A minibinder for a Bacillales tyrosine-type recombinase/integrase

The binder covers a mostly helical surface of its target, a tyrosine-type recombinase/integrase from Bacillales. Methionine, valine, leucine and phenylalanine side chains form a hydrophobic patch, bordered by an acidic helix and several lysines and arginines. The target sequence may represent a single domain of the protein.

Target sequence: MRDMLIVRILFETGIRASELLNLAISDFNIGKKSILVRVSKTRAGENRTVYVTSDTINLFQDYIIEFHSSQTNIDHVFFNLSGKNKGEQMSYWGLQALIKRLNRKAEVDFTAHMFRHTCATQLNDKGISAVSLKNLLGHAHIQTTLQMYVHPSDETIRKHWEQAISHESKE

Starting binder, 64 residues: EPSPDERAFLEMFPGHPPELRRKAIRIYRVVFEEFDREYGSSSGRSGAHVRESARQLRLLERYE

The two are predicted to dock like this:
């Protein structure tokens, strides 16, 4: 359950691995289906709001009930479930070990940063503005955002042109 | 035709570049298989999450 929630959040929000590991339960707004990213490696990324699907919010609520109901006063969403470090905040090494295990089983080379790349590419294909994408990803500079999706497809470019000249594309 | 929620799930995986899409889907499938192994026979809410995730993956395969 925890690992599925981690992967869904990373794909849906594109937040950094360090930002994910710093999430507290109070950072989640259930009604708005949003997450407040309080801690970031850049000032541009601090105190930004990112969004998740209904399915991910429902999974989050059930994860909290199952793993945080033990009355351990653990406020970090993601923590070590077993071993000598049980109950401690999940480390960067712990998250990297999860990703490495998934890569080994999937027979791919998918880095933690590629979740952000996937999220950025998907949102760009749907026509998000570069400025909105910059703000969602917490980039200090627009060039960082532009470098994450090197070339939109000719099909994507045509779709955006058709939307721009169509009356219904503005509605 | 996919529902709004089904469309949201399908759209977590970009249409290009094909290499990025393929890698992302394979990662998601592996984490789902682990989730299914742990909770797939569970009753209640955790089992419901596994069944919904399975349905979403079948939908993803149909639109590939």
């Amino acid at each position: 359950m925890r690992d599925m929630l981690i992967v869904r959040i990373l794909f849906e929000t594109g937040i950094r691995a360090s930002e994910l590991l710093n999430l507290a339960i109070s950072d989640f707004n259930i009604g708005k289906k949003s997450i407040l990213v309080r801690v970031s490696k850049t000032r541009a990324g601090e105190n930004r709001t990112v969004y998740v699907t209904s399915d991910t919010i429902n999974l989050f609520q059930d994860y909290i009930i199952e793993f945080h109901s033990s009355q351990t006063n653990i406020d970090h969403v993601f923590f070590n479930l077993s071993g000598k470090n049980k109950g401690e905040q999940m480390s960067y090494w712990g998250l990297q070990a999860l990703i490495k295990r998934l890569n080994r089983k999937a027979e791919v080379d998918f880095t933690a940063h590629m979740f952000r790349h996937t999220c950025a590419t998907q949102l760009n294909d749907k026509g998000i503005s570069a400025v909105s994408l910059k703000n969602l990803l917490g980039h200090a500079h627009i060039q960082t955002t532009l470098q994450m999706y090197v070339h939109p497809s000719d099909e994507t470019i045509r779709k955006h042109w058709e939307q721009a000249i169509s009356h219904e594309s503005k509605e | 035709e996919p529902s709004p929620d089904e469309r949201a799930f399908l759209e977590m995986f970009p249409g290009h570049p094909p290499e990025l899409r393929r890698k992302a889907i394979r990662i998601y499938r592996v984490v789902f298989e682990e989730f299914d192994r742990e909770y797939g026979s569970s009753s209640g809410r955790s089992g419901a999450h596994v069944r919904e995730s399975a349905r979403q993956l079948r939908l993803l395969e149909r639109y590939e």

All structures and effects on binding described here come from computation, and none has been measured.

The binder's second helix lies across the hydrophobic patch, where its I27 and V31 meet target residues including M4, V7, L102, F110 and F115. Its third helix faces the target's acidic D55 and D62, while its first helix and the following loop reach target F11, E12 and Q122. Each candidate is made from, and compared with, the parent sequence, meaning the best design so far. Swaps carry forward only when a candidate becomes the new parent.

The first candidate combines Y to Q at position 28 with V to I at position 30, and the modelled interaction gets weaker. Both sites are in the second helix. Binder Y28 rests against target M4 and F11 and hydrogen bonds to R8, whereas glutamine keeps only F11. Isoleucine meets the same partners as valine. The binder also shifts, and its E11 lets go of target Q122 and K126. Losing a large ring beside M4 is a plausible cause, though neither swap is tested alone.

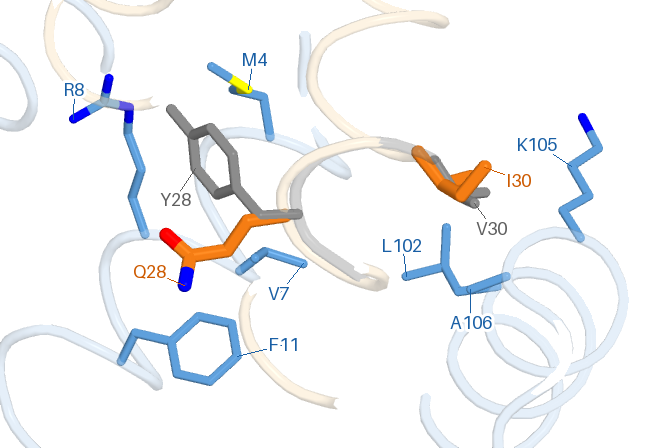
Y to Q at position 28 and V to I at position 30 near target M4, R8, F11 and L102, with old side chains gray, new ones orange and target residues blue. In every panel, a dashed line is a polar contact in that particular model; some don't hold up in repeat predictions, and the text doesn't count them.

Swapping A to K at position 24 and R to F at position 26 brings a large predicted loss. The binder can no longer be placed reliably, so its new contacts are unknown. In the parent, the small A24 sits against target F11 and F110, where a long, charged lysine probably fits poorly. Phenylalanine also cannot make the hydrogen bond that binder R26 gives to the backbone of target A106.

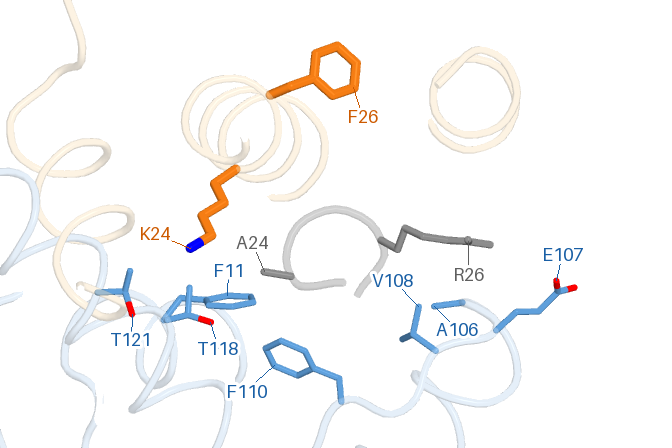
A to K at position 24 and R to F at position 26, overlaid on the parent's pose near target F11, A106, V108 and F110.

H to M at position 16, paired with H to S at position 49, is predicted to weaken binding. In the binder's loop, H16 hydrogen bonds to target D125 and touches P152 and S153. Methionine lies against target T118 instead, and nearby binder P14 loses its packing. In the third helix, serine keeps a hydrogen bond to target D62 but gives up histidine's packing against N58, L59 and D62. Either site could account for the result.

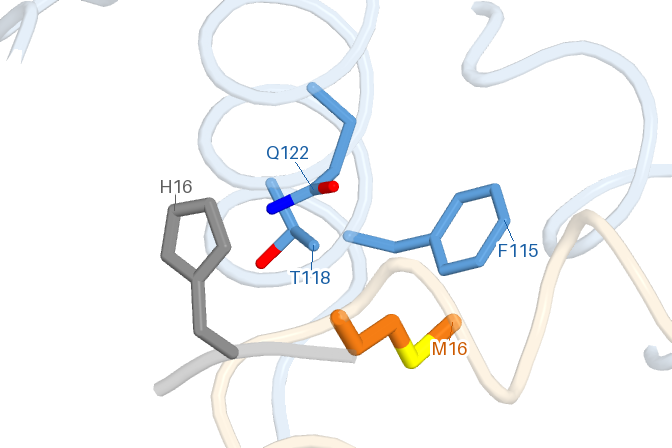
H to M at position 16 near target F115, T118 and Q122, with the parent overlaid on the new pose.

With I to F at position 27 and F to Y at position 35, the modelled interaction gets weaker. Binder F27 stays in the hydrophobic patch, trading target V108 for I99, and Y35 retains target M1 and M4. The binder shifts, however, and its first helix loses contacts with target E12, Q122 and K126. One reading is that the rigid ring at position 27 fits only by displacing the rest of the binder.

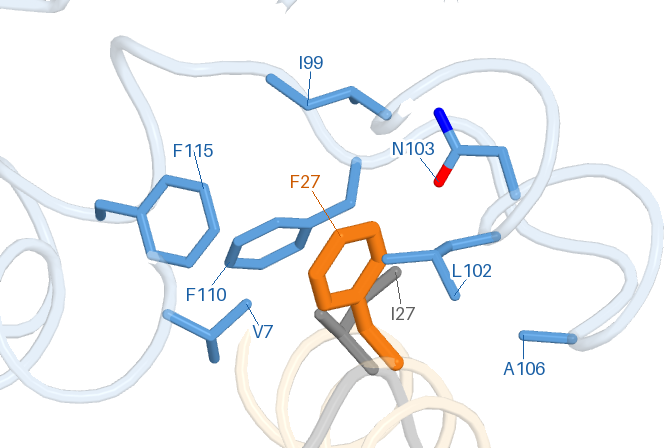
I to F at position 27 among target I99, L102, F110 and F115.

Y to H at position 28 together with F to Y at position 35 gives a large predicted loss. Histidine, like glutamine, touches target F11 but loses M4 and R8, while tyrosine at position 35 again keeps the old partners. This suggests that smaller, more polar side chains serve position 28 poorly. The contacts do not explain why the loss is so large, and the added hydroxyl at position 35 may contribute.

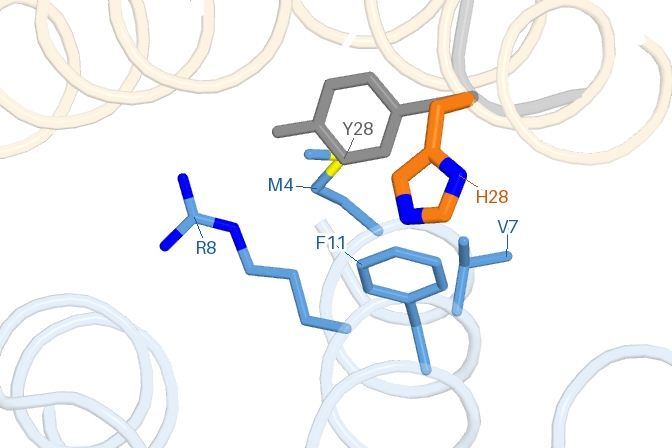
Y to H at position 28 beside target M4, V7, R8 and F11.

The next candidate carries A to D at position 24 and V to I at position 31, and its modelled interaction is far weaker. No dependable arrangement of the complex emerges. Aspartate would put a charge against target F11 and F110, and burying a charge without a partner is costly. Binder V31 is already surrounded by target D3, M4, V7 and L102, so even one extra carbon might crowd that site.

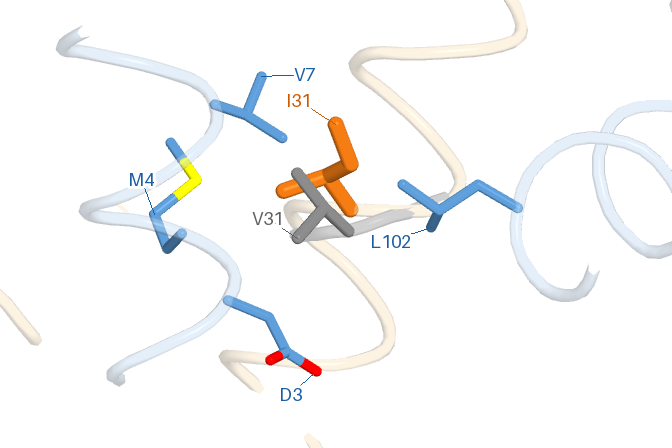
V to I at position 31 among target D3, M4, V7 and L102.

A predicted loss follows from E to Y at position 38 and Y to Q at position 39. Position 38 only grazes the target with either residue. Binder Y39, late in the second helix, lies against target M1 and E66 and hydrogen bonds to E66, whereas glutamine finds no lasting partner. That makes position 39 the likelier source of the loss.

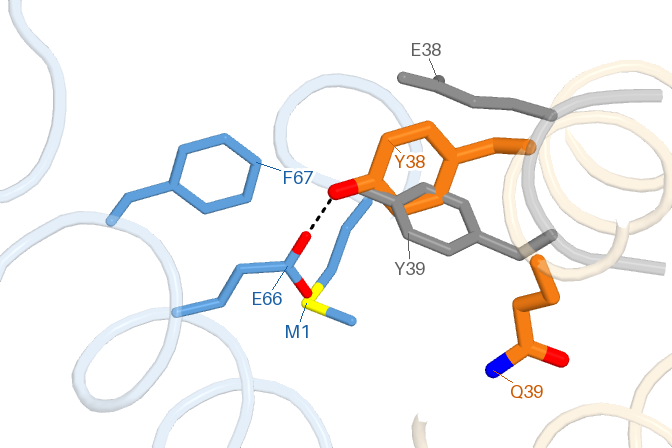
E to Y at position 38 and Y to Q at position 39 near target M1, E66 and F67.

L to H at position 20 and R to V at position 26 leave predicted binding essentially unchanged. Histidine exchanges leucine's contact with target H117 for packing against M114 and a hydrogen bond to T118. Valine touches target A106 but lacks arginine's hydrogen bond. Contacts elsewhere are both gained and lost, so the changes may simply balance. The parent sequence stays.

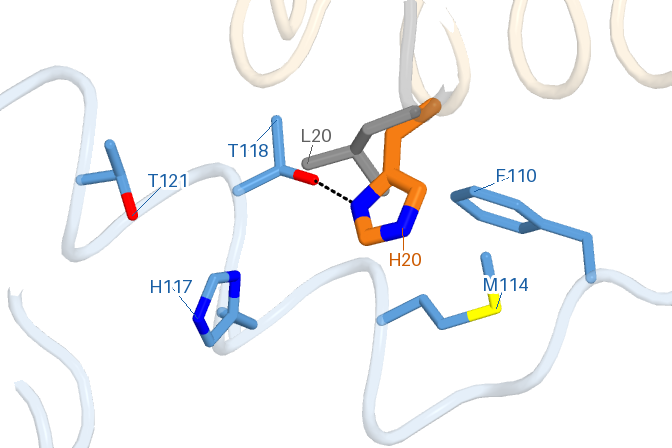
L to H at position 20 near target M114, H117 and T118.

The modelled interaction gets weaker with Y to R at position 39 and R to M at position 45. Binder R39 forms a salt bridge with target E66 but does not reproduce tyrosine's packing. In the third helix, methionine loses the salt bridge to target D62 and makes no persistent contact. The new charge pair apparently fails to repay what is given up along this acidic helix.

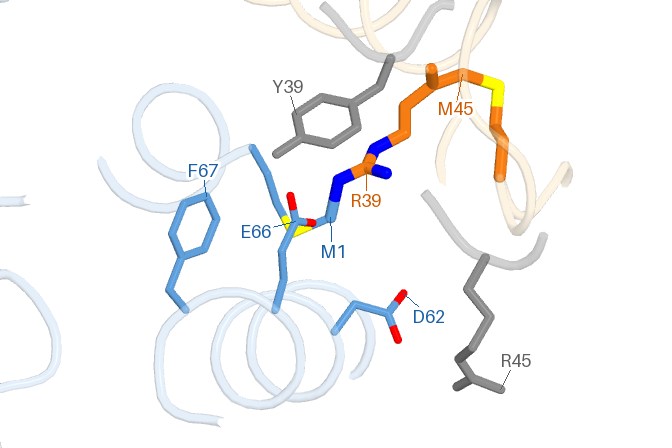
Y to R at position 39 and R to M at position 45 near target M1, D62 and E66.

Combining A to M at position 24 with F to V at position 35 is predicted to weaken binding. Methionine keeps target F11 and F110 and also reaches F115 and T118, but binder P14, L20 and R26 each lose an interaction. Valine only brushes target M1 and M4, which phenylalanine covers. Crowding at position 24, a gap at position 35, or both may outweigh methionine's extra reach.

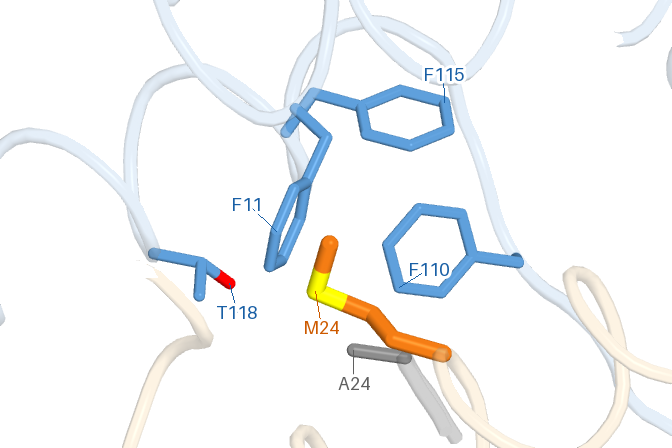
A to M at position 24 among target F11, F110, F115 and T118.

For I to P at position 27 with Y to F at position 39, the predicted loss is large. The binder's placement becomes uncertain, leaving only the parent's contacts to reason from. Its I27 nestles among target L102, N103, V108, F110 and F115. Proline would fill less of that space and, lacking a backbone NH, probably distorts the helix. Phenylalanine also removes the hydroxyl that bonds to target E66.

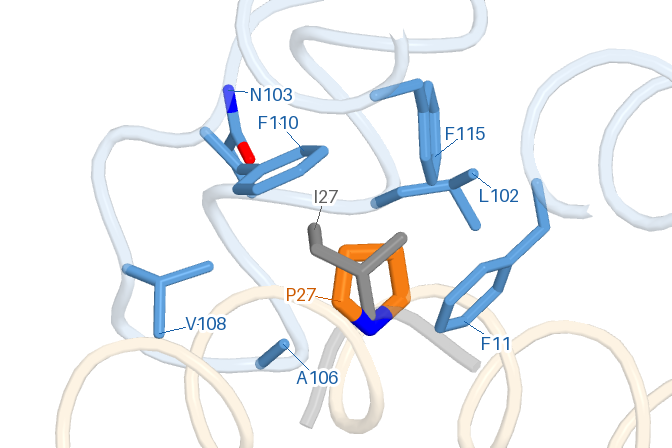
I to P at position 27 near target L102, V108, F110 and F115.

With M to F at position 12 and E to R at position 52, the modelled interaction gets stronger. Binder E52 holds a negative charge close to target D55, and arginine turns that mismatch into a salt bridge with added packing. In the first helix, phenylalanine touches target E12 just as methionine does. The charge reversal is the clearer explanation, although it is not isolated. The gain comes even though binder Y28 loses its hydrogen bond to target R8 and its contact with F11. Both swaps enter the parent sequence.

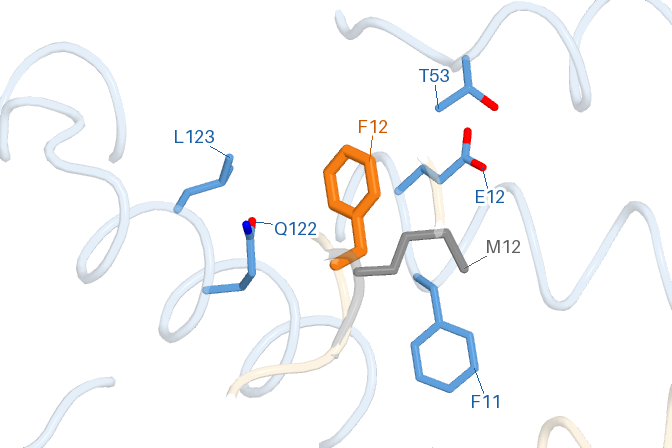
M to F at position 12 near target F11, E12, T53 and Q122.

F to Y at position 12 and F to N at position 13 produce a predicted loss against this new parent. Binder F12 and F13 lie against target E12 and F11 respectively, and neither replacement holds a contact. The binder shifts, with its F9 moving from target R8 to H117. The two phenylalanines probably help seat the first helix and loop.

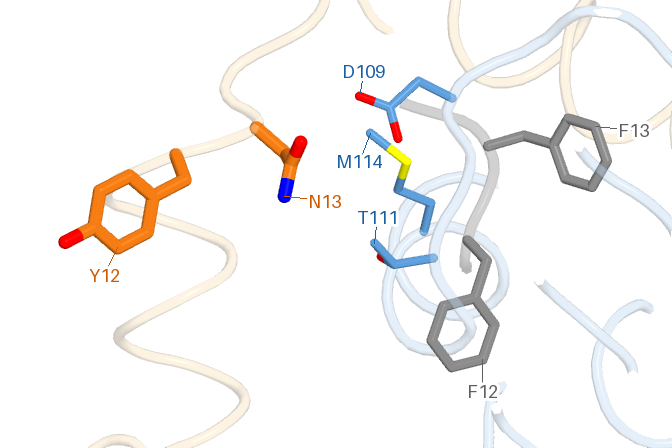
F to Y at position 12 and F to N at position 13, with target D109, T111 and M114 and the parent overlaid on the new pose.

Predicted binding holds about level after L to Y at position 20 and Q to I at position 56. Tyrosine meets target M114 in place of H117 and T118. Isoleucine drops glutamine's hydrogen bonds to target R8 and D55, while binder D5 picks up contacts with target D55, perhaps in compensation. Neither swap is kept.

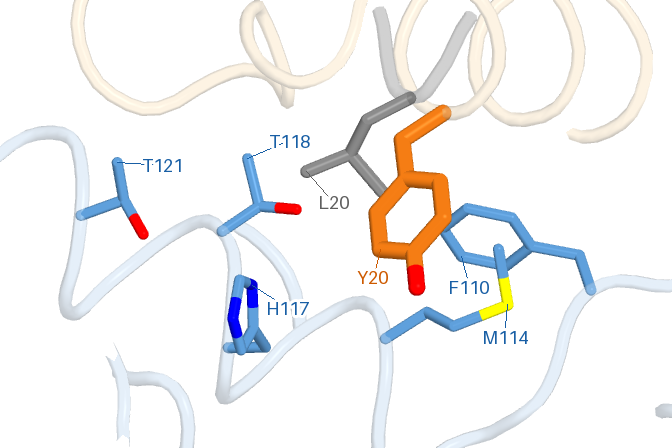
L to Y at position 20 near target M114, H117 and T118.

E to M at position 11 with R to V at position 26 makes no clear difference to the modelled interaction. Methionine keeps the backbone hydrogen bond to target Q122 and the packing against K126, losing only the salt bridge. Valine again rests against target A106. Neither charged side chain appears essential, and the parent sequence is unchanged.

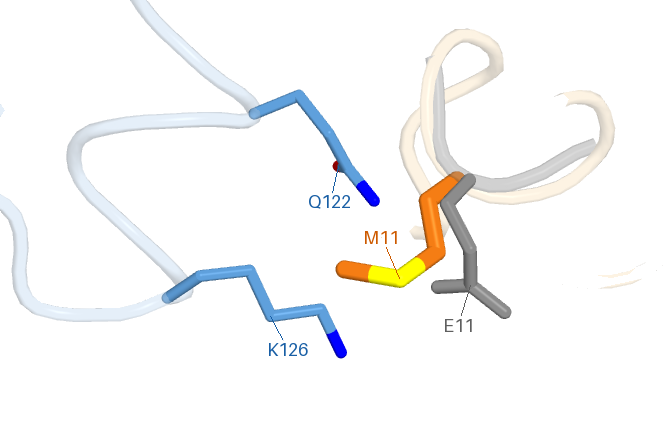
E to M at position 11 beside target Q122 and K126.

Swapping F to A at position 9 and E to G at position 34 is predicted to weaken binding. Binder F9 lies against target R8 and E12, and binder E34 forms salt bridges with target R101 and K105 despite the nearby negative charge of D3. Neither replacement stays in touch with the target. Both losses could matter, and glycine may also loosen the second helix.

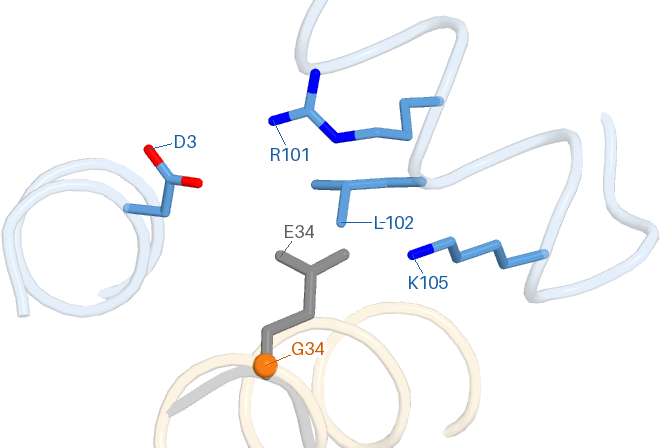
E to G at position 34 near target D3, R101 and K105.

The candidate with R to Y at position 26 and E to D at position 34 shows a large predicted loss. It yields no trustworthy bound arrangement, so contacts cannot settle the cause. Aspartate keeps the charge but may be too short to bridge target R101 and K105. An aromatic ring may also be awkward at position 26, since both candidates carrying one fare badly while valine is tolerated.

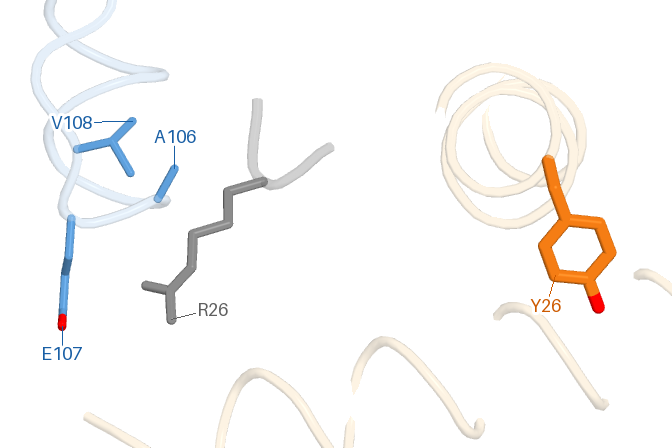
R to Y at position 26, overlaid on the parent's pose near target A106, E107 and V108.

I to R at position 27 and E to S at position 34 make the modelled interaction much weaker. Here too the binder has no reliable placement. Arginine would push a charge into the hydrophobic site around target V108, F110 and F115, and serine cannot form salt bridges with target R101 and K105. The pair probably undermines both the packing and the charge pairing of the second helix.

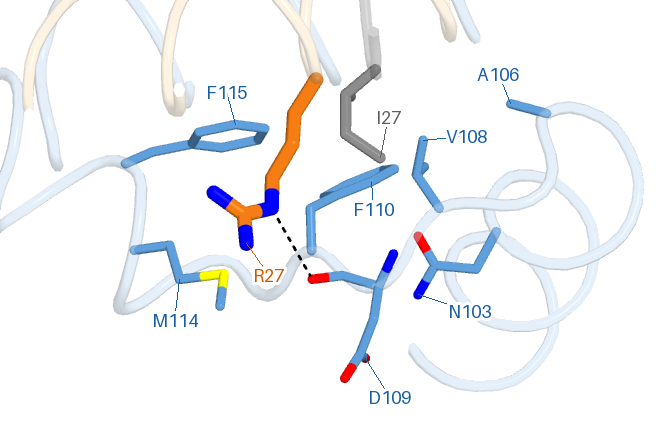
I to R at position 27 near target N103, V108, F110 and F115.

E to A at position 11 together with Y to F at position 28 gives a predicted gain. Alanine gives up target K126 but keeps the hydrogen bond to Q122, which needs only the binder's backbone. In this parent, Y28 touches only target M4, whereas phenylalanine lies against both M4 and R8. Binder S53 also gains a hydrogen bond to target R8, and binder H16 gains contact with target S153. Taken with the glutamine and histidine results, this suggests that position 28 benefits from a hydrophobic ring and can spare the hydroxyl, though alanine may share the credit. Both swaps are kept.

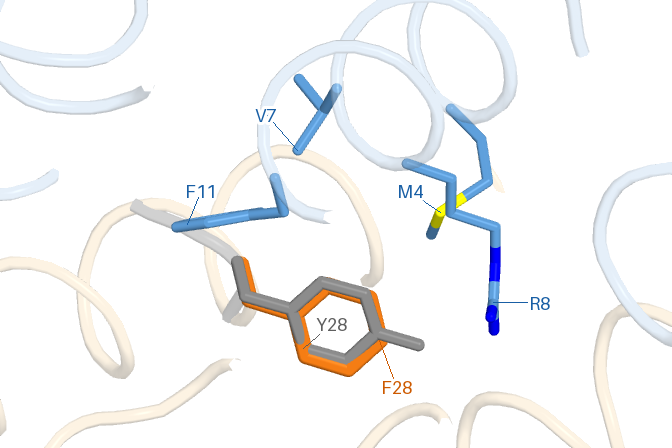
Y to F at position 28 beside target M4, V7, R8 and F11.

That candidate is the best overall, with a large predicted gain over the starting binder. It carries E to A at position 11, M to F at position 12, Y to F at position 28 and E to R at position 52, and its interface is modelled with confidence.

Final binder: EPSPDERAFLAFFPGHPPELRRKAIRIFRVVFEEFDREYGSSSGRSGAHVRRSARQLRLLERYE

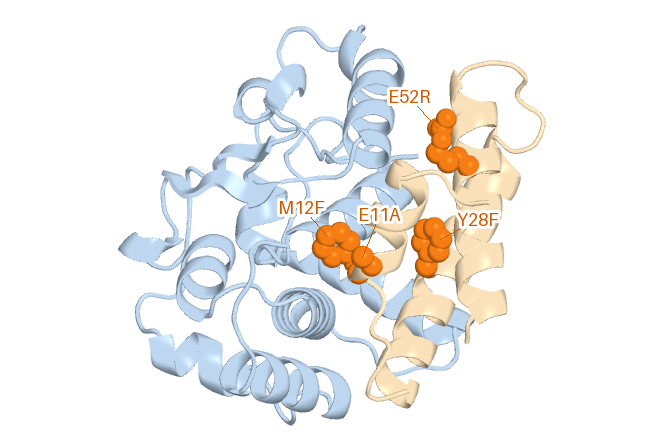
The whole final complex, with the target pale blue, the binder pale orange and the side chains that differ from the start as orange spheres.

Against this target, the predictions favor a second helix whose nonpolar face closely matches the hydrophobic patch. On the binder, that means a small alanine at position 24, branched aliphatic residues at 27 and 31, and phenylalanines at 28 and 35, supported by phenylalanines at 9, 12 and 13. Around that core they favor complementary polar groups: glutamate at position 34 for target R101 and K105, and tyrosine at 39, arginine at 45, histidine at 49 and arginine at 52 for the target's acidic E66, D62 and D55. Binder positions 11, 20 and 56 appear more forgiving, and position 26 accepts valine.

Because the swaps come in pairs, these preferences remain inferences. The predictions argue against charges at binder positions 24 and 27, proline or extra bulk in the closely packed part of the second helix, aromatic rings at 26, smaller polar residues at 28, shorter side chains at 34 and 35, and an acidic residue at 52 facing the target's D55.